# Substitutions in a nanobody against an archaeal DsbA family protein

The target is a DsbA family protein from a Candidatus Helarchaeota archaeon.

Target sequence: MQPIKVVIFSDYLCPFCFLANEIVKRIKKKFNLNVIWRPYDLHPVRSMMPPIDSPYIKMAWLNVQRLAKENNIEIKLPSYLSLSRKALETAEFAREYSVFNECHNRIFNAYFLEGKDIENEKTLLEIVKELKLDLEELKQKWKEETYYNAIKNSIRELHSVGITAVPAFFIGNEKQRIMVGVHPQEQLEKVILKAQAEMEY

Starting nanobody, numbered sequentially along its chain: QVQLQESGGGLVQPGGSLRLSCAASGDILSILTMGWYRQSPGKQRELVATINFYGFTYHVYSVKGRFTISRENAKNAWYLQMNSLKPEDTGVYYCHAIEQGQPPSWGQGTQVTVSS

Folding the sequences together gives this model.
């Protein structure tokens, strides 16, 4: 049976994307999926970053903690907001070497389980070293901004279909169903089953 | 699922200002992003600005520096402050919400007309 394509736009700054990744890992054990993660940079500019104690952040943390509990997912909310561009670029670098998923999970865990700063190059270089990728090559890719236009194009693509939030799911091989935000595992599974049924003509 | 109601549209001269409001009711904590879209005569609906759950804002290039999206949590309301209005800003402005586990929500729209 052909795998069901699942395209997911995501940012490593986003705790809802961390929750979605944990749910997707559970679903991948039950279904034959081709999961493709696309980058999205929620906040590329430090000077516009809200303070960690702002009402916006406090409300976001309450919602994330509620959803994490409802889905039985461990999360440690960070005490600071990292810029995620280099982390997103690092995952694209790992994609070229066929270790995207490993890198993707390590970056999320570094930020939301281990309390590490994913803006810090040392953190990202340690991850790349664990994956046996070339550290000097990654540093050069950052300096050259090799993946920056791909990230910006990914954002424009999502915006062009009227979606301005992540995580955003596009599920199906020919007819895609769109789901935005963290969804219960059962709800995602129902959409996947419907996509499978439609492939049978 | 949230319900959205816009207000604040009207007729204004070029260079003038308007403030659009969007009031939300229902499960407001489910909202990931609020936004404003507009539809000019003969054109498709297009994004104008968003504010997300962290409070981060995005404005399309054509309105950047002139329009400001903002959020008032205590009133469950979002605003679009529109300054230095141009005739090309004329259209129907829609409030839009993207929320967890729901189809997107739209307001019914409010007309903005910029003409002398």
């Amino acid at each position: 049976m052909q795998p069901i394509k699942v395209v997911i736009f995501s940012d490593y700054l986003c705790p809802f994307c961390f929750l979605a990744n944990e749910i997707v890992k559970r679903i991948k054990k039950k279904f034959n999926l081709n999961v493709i993660w696309r980058p999205y940079d929620l906040h590329p500019v430090r000077s516009m970053m809200p303070p960690i104690d702002s009402p916006y952040i406090k409300m976001a943390w309450l919602n994330v903690q509620r959803l994490a509990k409802e889905n039985n997912i461990e999360i440690k909310l960070p005490s600071y907001l990292s810029l995620s561009r280099k982390a997103l670029e690092t995952a694209e670098f790992a994609r070229e070497y066929s270790v995207f998923n490993e890198c993707h999970n390590r970056i999320f865990n570094a930020y939301f389980l281990e309390g590490k700063d994913i803006e810090n190059e040392k953190t990202l270089l340690e991850i790349v070293k664990e994956l046996k990728l070339d550290l000097e090559e990654l540093k050069q890719k950052w300096k050259e901004e090799t993946y920056y236009n791909a990230i910006k194009n990914s954002i424009r693509e999502l915006h062009s279909v009227g979606i301005t939030a992540v995580p955003a799911f596009f599920i199906g091989n020919e007819k895609q169903r769109i789901m935005v935000g963290v969804h219960p595992q059962e709800q995602l599974e129902k959409v996947i089953l419907k996509a499978q049924a439609e492939m049978e003509y | 699922q949230v319900q959205l109601q816009e207000s604040g549209g009207g007729l204004v001269q070029p260079g003038g200002s308007l403030r659009l409001s969007c009031a939300a009711s229902g499960d407001i904590l489910s909202i990931l992003t609020m936004g404003w879209y507009r539809q000019s005569p003969g054109k498709q609906r297009e994004l104008v600005a968003t504010i997300n759950f962290y409070g981060f804002t995005y404005h399309v290039y054509s309105v950047k520096g002139r329009f400001t999206i903002s959020r008032e949590n205590a009133k469950n309301a979002w605003y679009l402050q529109m300054n230095s209005l141009k005739p090309e800003d004329t259209g129907v402005y829609y409030c839009h919400a993207i929320e967890q586990g729901q189809p997107p929500s739209w307001g019914q729209g409010t007309q903005v007309t910029v003409s002398s």

All structures and binding changes here come from computational prediction, not measurement.

## Round 1: T to Y at position 33, G to A at position 55, Q to R at position 100

The binder's T33 and Q100 hydrogen-bond to the backbone of target T164 and V182 respectively, while its G55 grazes target Y56. Versus the starting design, the variant is predicted to bind far worse. No reliable pose emerges. Larger side chains may disrupt both bonds, but no single substitution can be blamed.

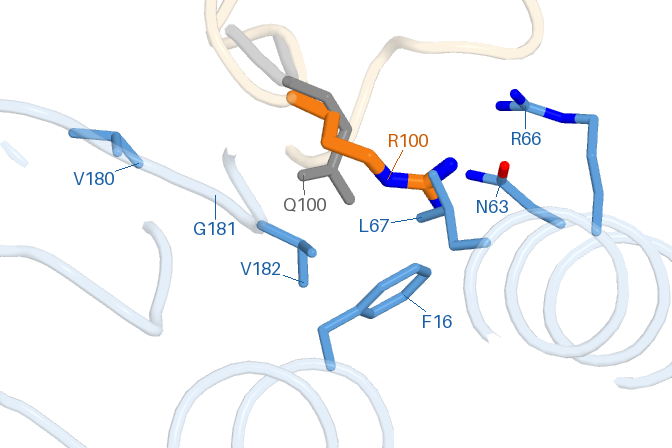
Q to R at position 100, overlaid on the earlier pose near target G181 and V182, with the old side chain gray, the new orange and target residues blue. These views use one predicted model apiece and draw its polar contacts as dashes; the discussion ignores those that don't recur across predictions.

## Round 2: L to R at position 32

In CDR1, the binder's L32 rests against target F16, A165 and V180. Once arginine is introduced, the modelled interaction is severely undermined. The variant has no dependable placement, probably because this nonpolar patch cannot compensate for burying a charge.

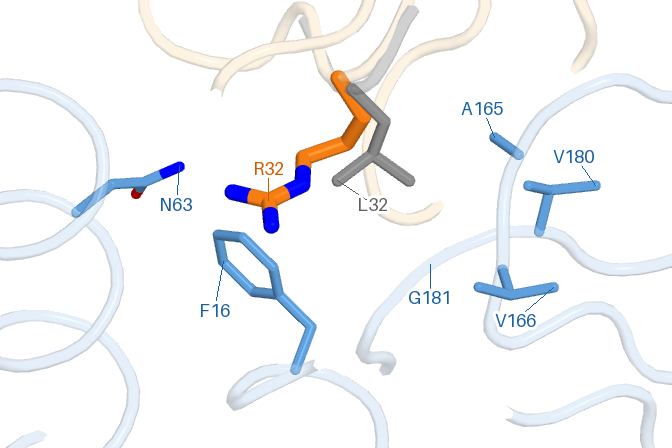
L to R at position 32, overlaid near target F16, A165 and V180.

## Round 3: I to P at position 51

The binder's I51, in CDR2, makes no lasting target contact. This variant is predicted to bind much more weakly than the running best. Contacts do not explain its uncertain pose; proline may distort the strand supporting CDR2.

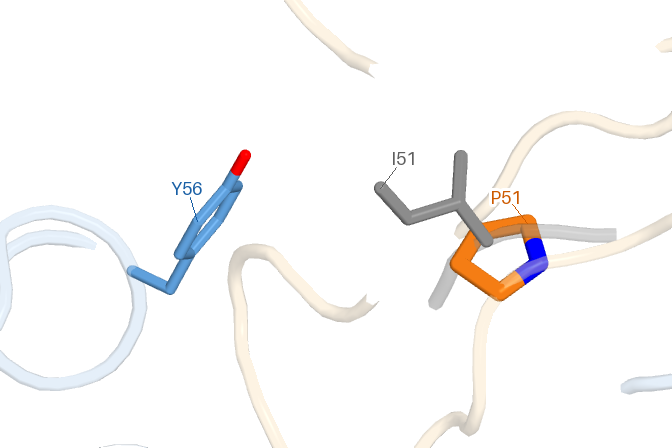
I to P at position 51, overlaid near target Y56.

## Round 4: F to L at position 53, Y to Q at position 54, F to Y at position 56

These CDR2 aromatics cover a broad surface. F53 touches target P15, F16 and A60; Y54 hydrogen-bonds to the target's L13 backbone and lies among P15, I57, A60, W61 and L81; F56 meets target L13, H43, M49 and P50. With all three substituted, binding is expected to be greatly reduced. No convincing complex forms, plausibly because two rings are lost.

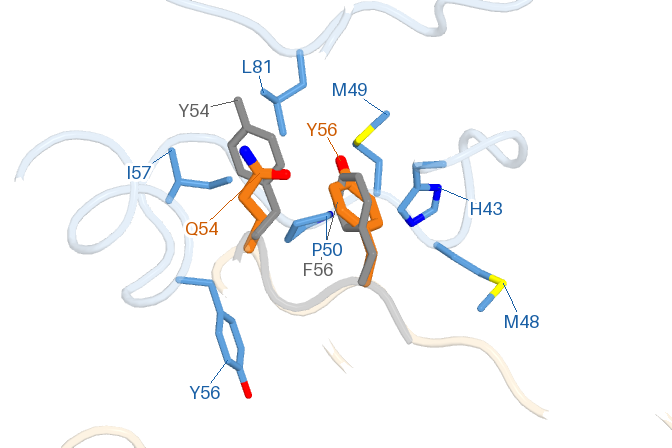
Y to Q at position 54 and F to Y at position 56, overlaid near target H43, P50 and I57.

## Round 5: T to D at position 33, F to L at position 53, G to R at position 101

The binder's T33 bonds to target T164, F53 leans on target P15, F16 and A60, and G101 brushes target V180, V182 and H183. The result is a far looser predicted binder than the running best. Its pose is unresolved, and either new charge or the missing ring could be responsible.

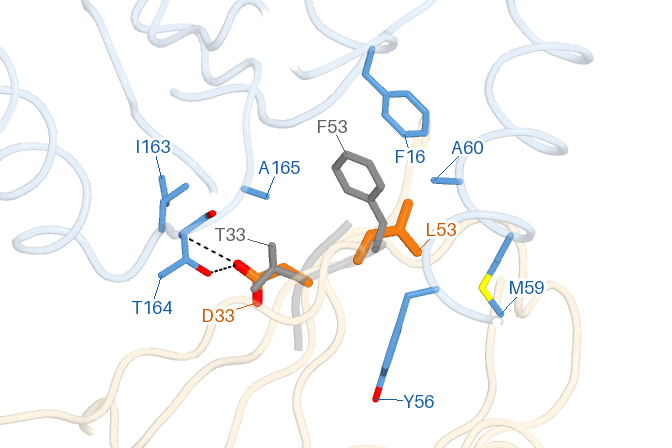
F to L at position 53 and T to D at position 33, near target F16, A60 and T164.

## Round 6: F to V at position 53, I to F at position 98, G to F at position 101

Besides F53 and G101, this round alters the binder's I98, a CDR3 residue nestled against target I163, T164, A165 and V180. Versus the running best, predicted binding is much worse. The variant cannot be placed reliably. Two added rings may crowd CDR3 while valine underfills position 53.

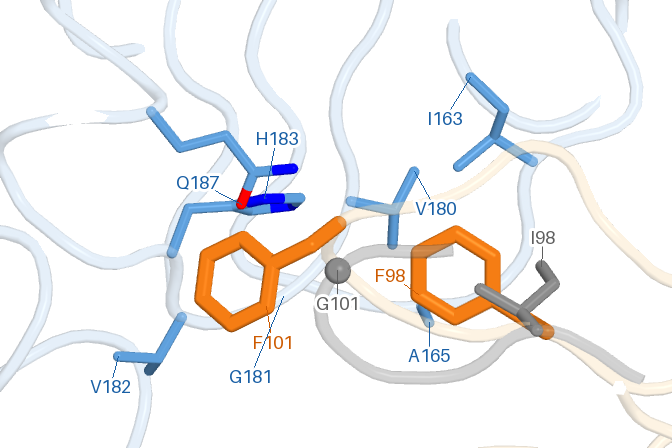
G to F at position 101 and I to F at position 98, overlaid near target V180 and V182.

## Round 7: F to Y at position 56

The binder's F56 lies against target L13, H43, M49 and P50. Once it gains a hydroxyl, the predicted interaction is strengthened, and this design becomes the running best. The tyrosine now contacts target L42, H43 and P44, so a more polar ring may settle better along this loop. Round 4's loss therefore probably arose from positions 53 and 54.

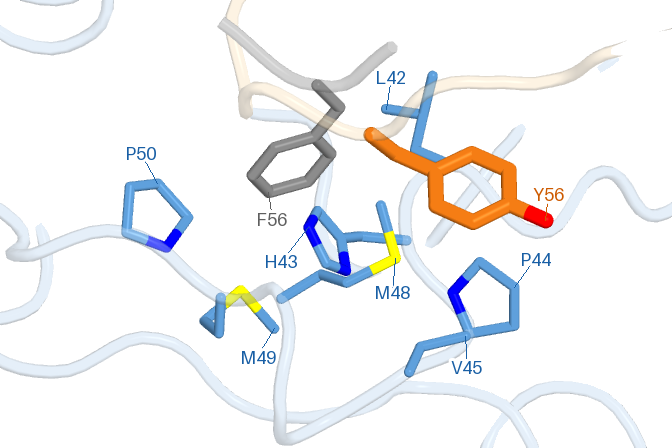
F to Y at position 56, beside target L42, H43 and P44.

## Round 8: T to L at position 50

The binder's T50 sits against target T164. The leucine variant is predicted to bind far more weakly than the running best. The nanobody adopts a different pose, with L50 against target S160, V161 and G162. A bulkier, wholly nonpolar side chain seems unsuited to the spot beside T164.

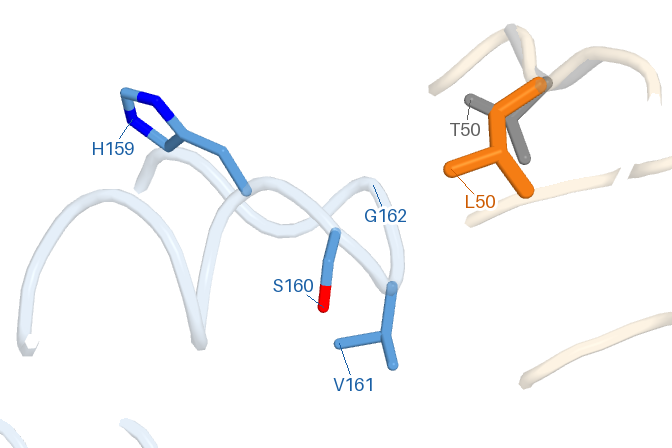
T to L at position 50, near target S160, V161 and G162, with the old binder overlaid on the new pose.

## Round 9: Q to N at position 100

The binder's Q100 now touches target F16, L67, G181 and V182, hydrogen-bonding to the V182 backbone. With asparagine there, binding is expected to be enhanced, and the substitution is kept. N100 retains the bond and all these neighbours except G181. Elsewhere, binder D27 gains a salt bridge to target R66, and binder T50 replaces T33 as hydrogen-bond partner of target T164. The shorter amide may let the whole nanobody seat more favorably.

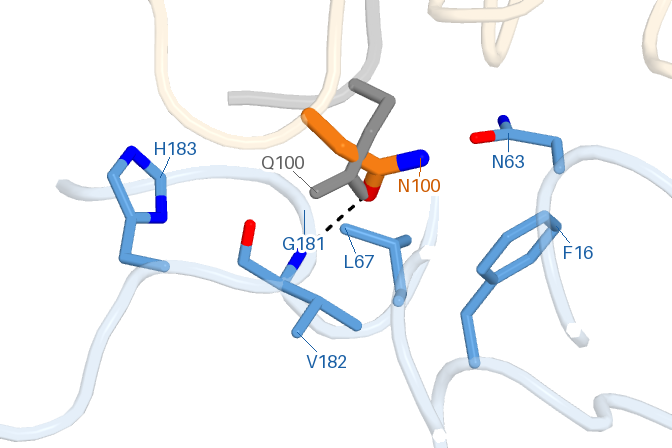
Q to N at position 100, near target F16, L67 and V182.

## Round 10: S to V at position 30, Y to S at position 56, I to L at position 98

The binder's S30 skims target N63 and R66, its Y56 rests on target H43 and P44, and its I98 contacts target V180. The combination yields a tighter predicted binder, and all three substitutions are carried forward.

V30 fits against target F16, M59, A60 and N63. S56 hydrogen-bonds to the target's L42 backbone and still touches H43, while L98 stays on target V180. Binder Y54 adds a backbone hydrogen bond to target H43, although the D27 salt bridge disappears. New nonpolar packing and hydrogen bonds could both contribute, but their effects are not separated.

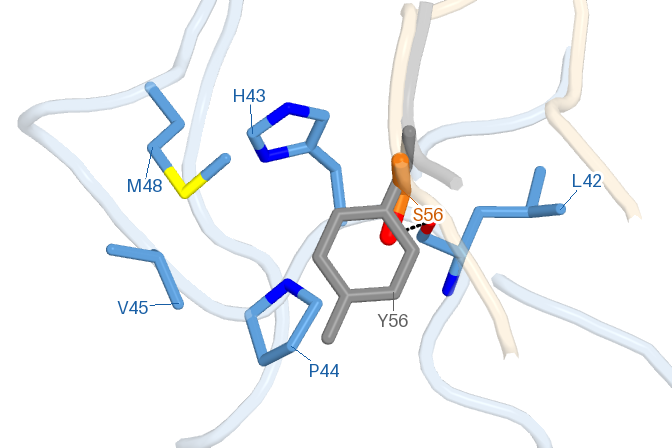
Y to S at position 56, beside target L42, H43 and P44.

## Round 11: N to L at position 100

The binder's N100 touches target F16 and V182 and bonds to the latter's backbone. Versus the running best, the leucine variant is predicted to bind far worse. Its pose is uncertain. Leucine is similar in size but lacks the amide shared by glutamine and asparagine, suggesting that the hydrogen bond matters.

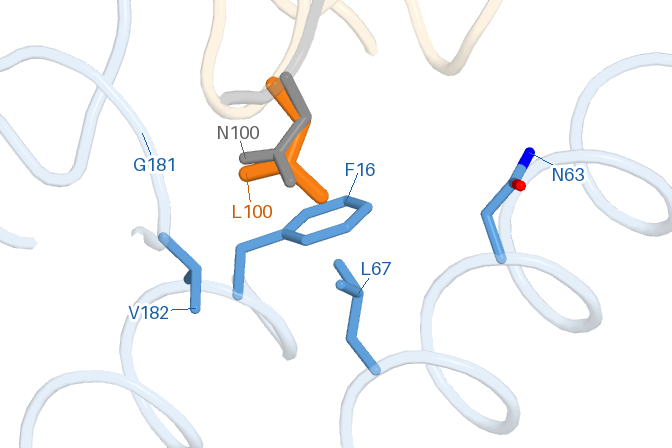
N to L at position 100, near target F16 and V182.

## Round 12: S to E at position 56

The binder's S56 bonds to the target's L42 backbone and touches H43. Once glutamate replaces it, the computed interaction is sharply undermined. No credible pose remains. Since aromatic rings were accommodated earlier, charge and the lost hydroxyl are likelier causes than size alone.

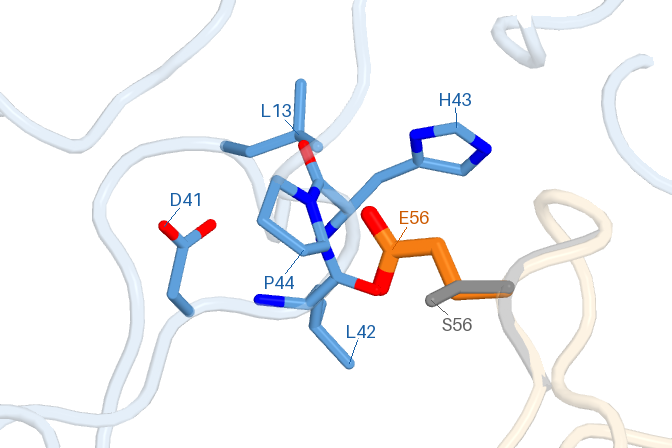
S to E at position 56, overlaid near target D41, L42 and H43.

## Round 13: T to N at position 50

The binder's T50 hydrogen-bonds to target T164. The asparagine variant is predicted to bind about as strongly as the running best, which keeps its threonine. N50 preserves the bond and also nestles against T164. Given leucine's result, compact polar side chains appear to suit this position.

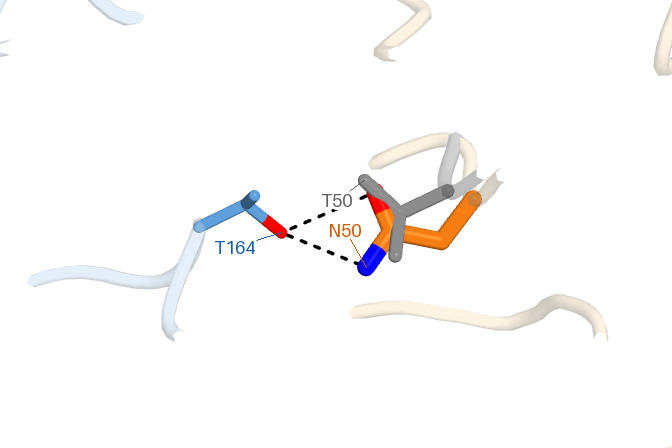
T to N at position 50, beside target T164.

## Round 14: N to M at position 52, N to W at position 100, Q to T at position 102

The binder's N52 and N100 bond to the backbone of target L42 and V182 respectively; its Q102 has no persistent contact. With these substitutions, predicted binding is drastically reduced. The complex is poorly defined, plausibly because two anchoring amides vanish together.

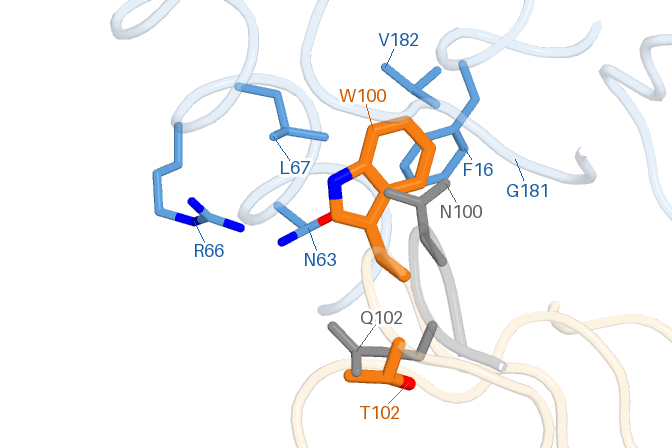
N to W at position 100 and Q to T at position 102, overlaid near target F16 and V182.

## Round 15: F to N at position 53, Y to K at position 58, L to F at position 98

The binder's F53 contacts target F16 and A60, Y58 contacts target H159 and T164, and L98 contacts target V180. The result is a much looser predicted binder, with no trustworthy pose. Lost aromatic packing, crowding at position 98, or both may be responsible.

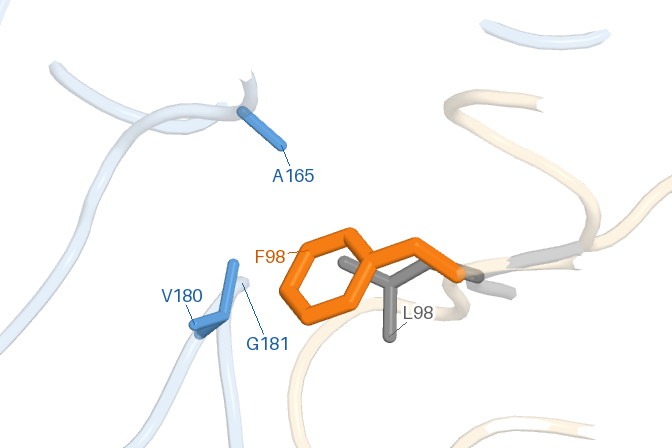
L to F at position 98, overlaid near target A165 and V180.

## Round 16: L to Y at position 32, Y to R at position 54, S to D at position 56

The binder's L32 touches target F16 and A165, Y54 sits among target L13, L42, H43, I57 and L81, and S56 bonds to target L42. Versus the running best, modelled binding is far worse. No clear pose is found. Charges in CDR2 and extra bulk in CDR1 are both possible causes.

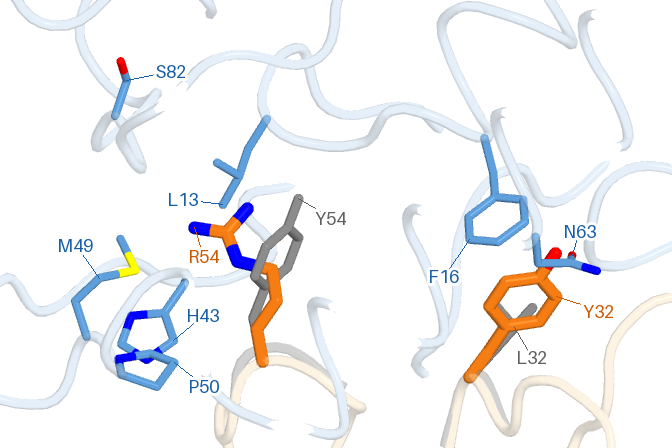
Y to R at position 54 and L to Y at position 32, overlaid near target L13, F16 and H43.

## Round 17: S to N at position 56

The binder's S56 holds its hydrogen bond to the target's L42 backbone. Once asparagine takes its place, the predicted interaction is greatly weakened. The pose becomes unreliable even without an added charge, so this site may depend on precise hydrogen-bond geometry that an amide cannot reproduce.

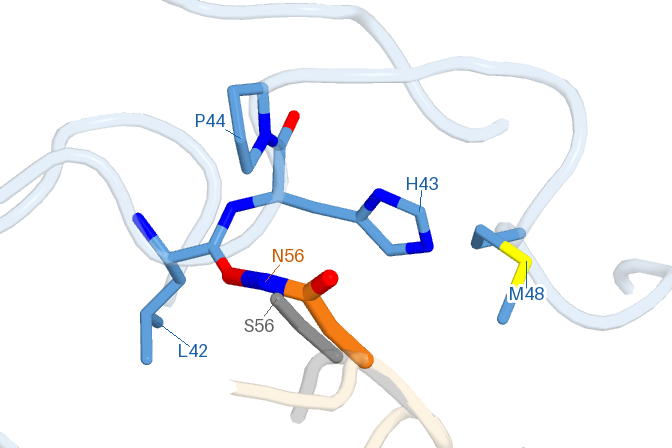
S to N at position 56, near target L42 and H43.

## Round 18: V to N at position 30, T to A at position 50, L to I at position 98

The binder's V30 lies against target F16, M59, A60 and N63, T50 bonds to target T164, and L98 touches target V180. This variant is predicted to bind far more weakly than the running best.

N30 trades nonpolar packing for hydrogen bonds to target N63 and R66, A50 touches target T164 without bonding, and I98 meets target A165 and V180. The new bonds apparently do not repay the lost interactions, though no substitution is isolated.

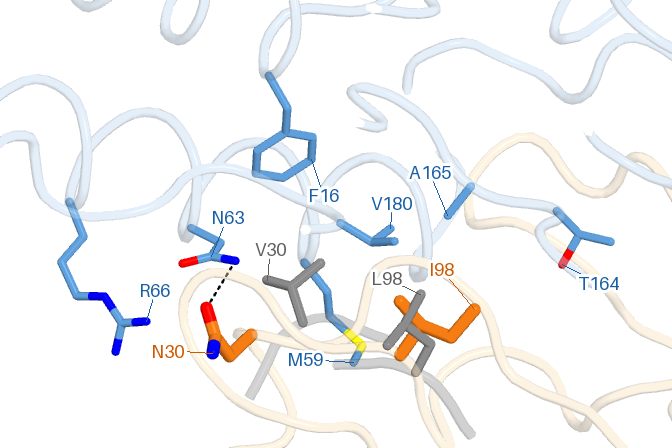
V to N at position 30 and L to I at position 98, near target N63, R66 and V180.

## The resulting design

The best design comes from round 10 and differs from the start by V30, S56, L98 and N100. It is predicted to bind far better, with a confidently modelled interface.

Final sequence: QVQLQESGGGLVQPGGSLRLSCAASGDILVILTMGWYRQSPGKQRELVATINFYGSTYHVYSVKGRFTISRENAKNAWYLQMNSLKPEDTGVYYCHALENGQPPSWGQGTQVTVSS

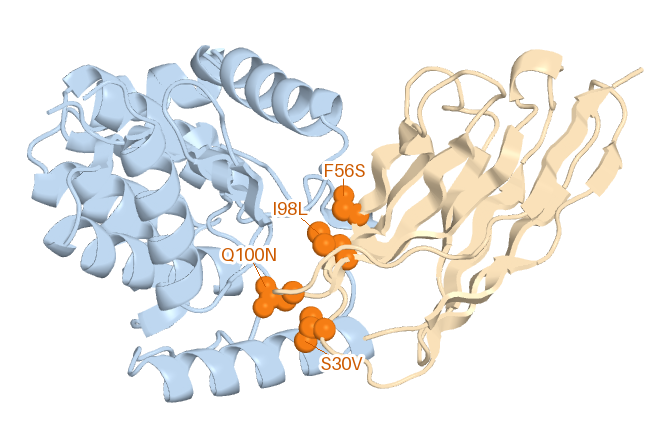
The final complex, with the target pale blue, the binder pale orange and side chains that differ from the start as orange spheres.

## What this target wants from a binder

The predictions favor nonpolar cover around target F16, supplied by binder V30, L32 and F53, with an aliphatic residue at position 98 against target V180. Binder Y54 fills the site lined by target L13, I57 and L81. The support for keeping the rings at 53 and 54 comes from contacts and combined substitutions only.

Around this core, the predictions favor compact hydrogen-bonding residues: asparagine at 100 for the target's V182 backbone, threonine or asparagine at 50 for target T164, and N52 and S56 for the target's L42 backbone. Tyrosine also suits position 56, where it outperforms phenylalanine in the model.

They disfavor arginine at 32, proline at 51, leucine at 50 or 100, and glutamate or asparagine at 56, each of which causes a large predicted loss on its own.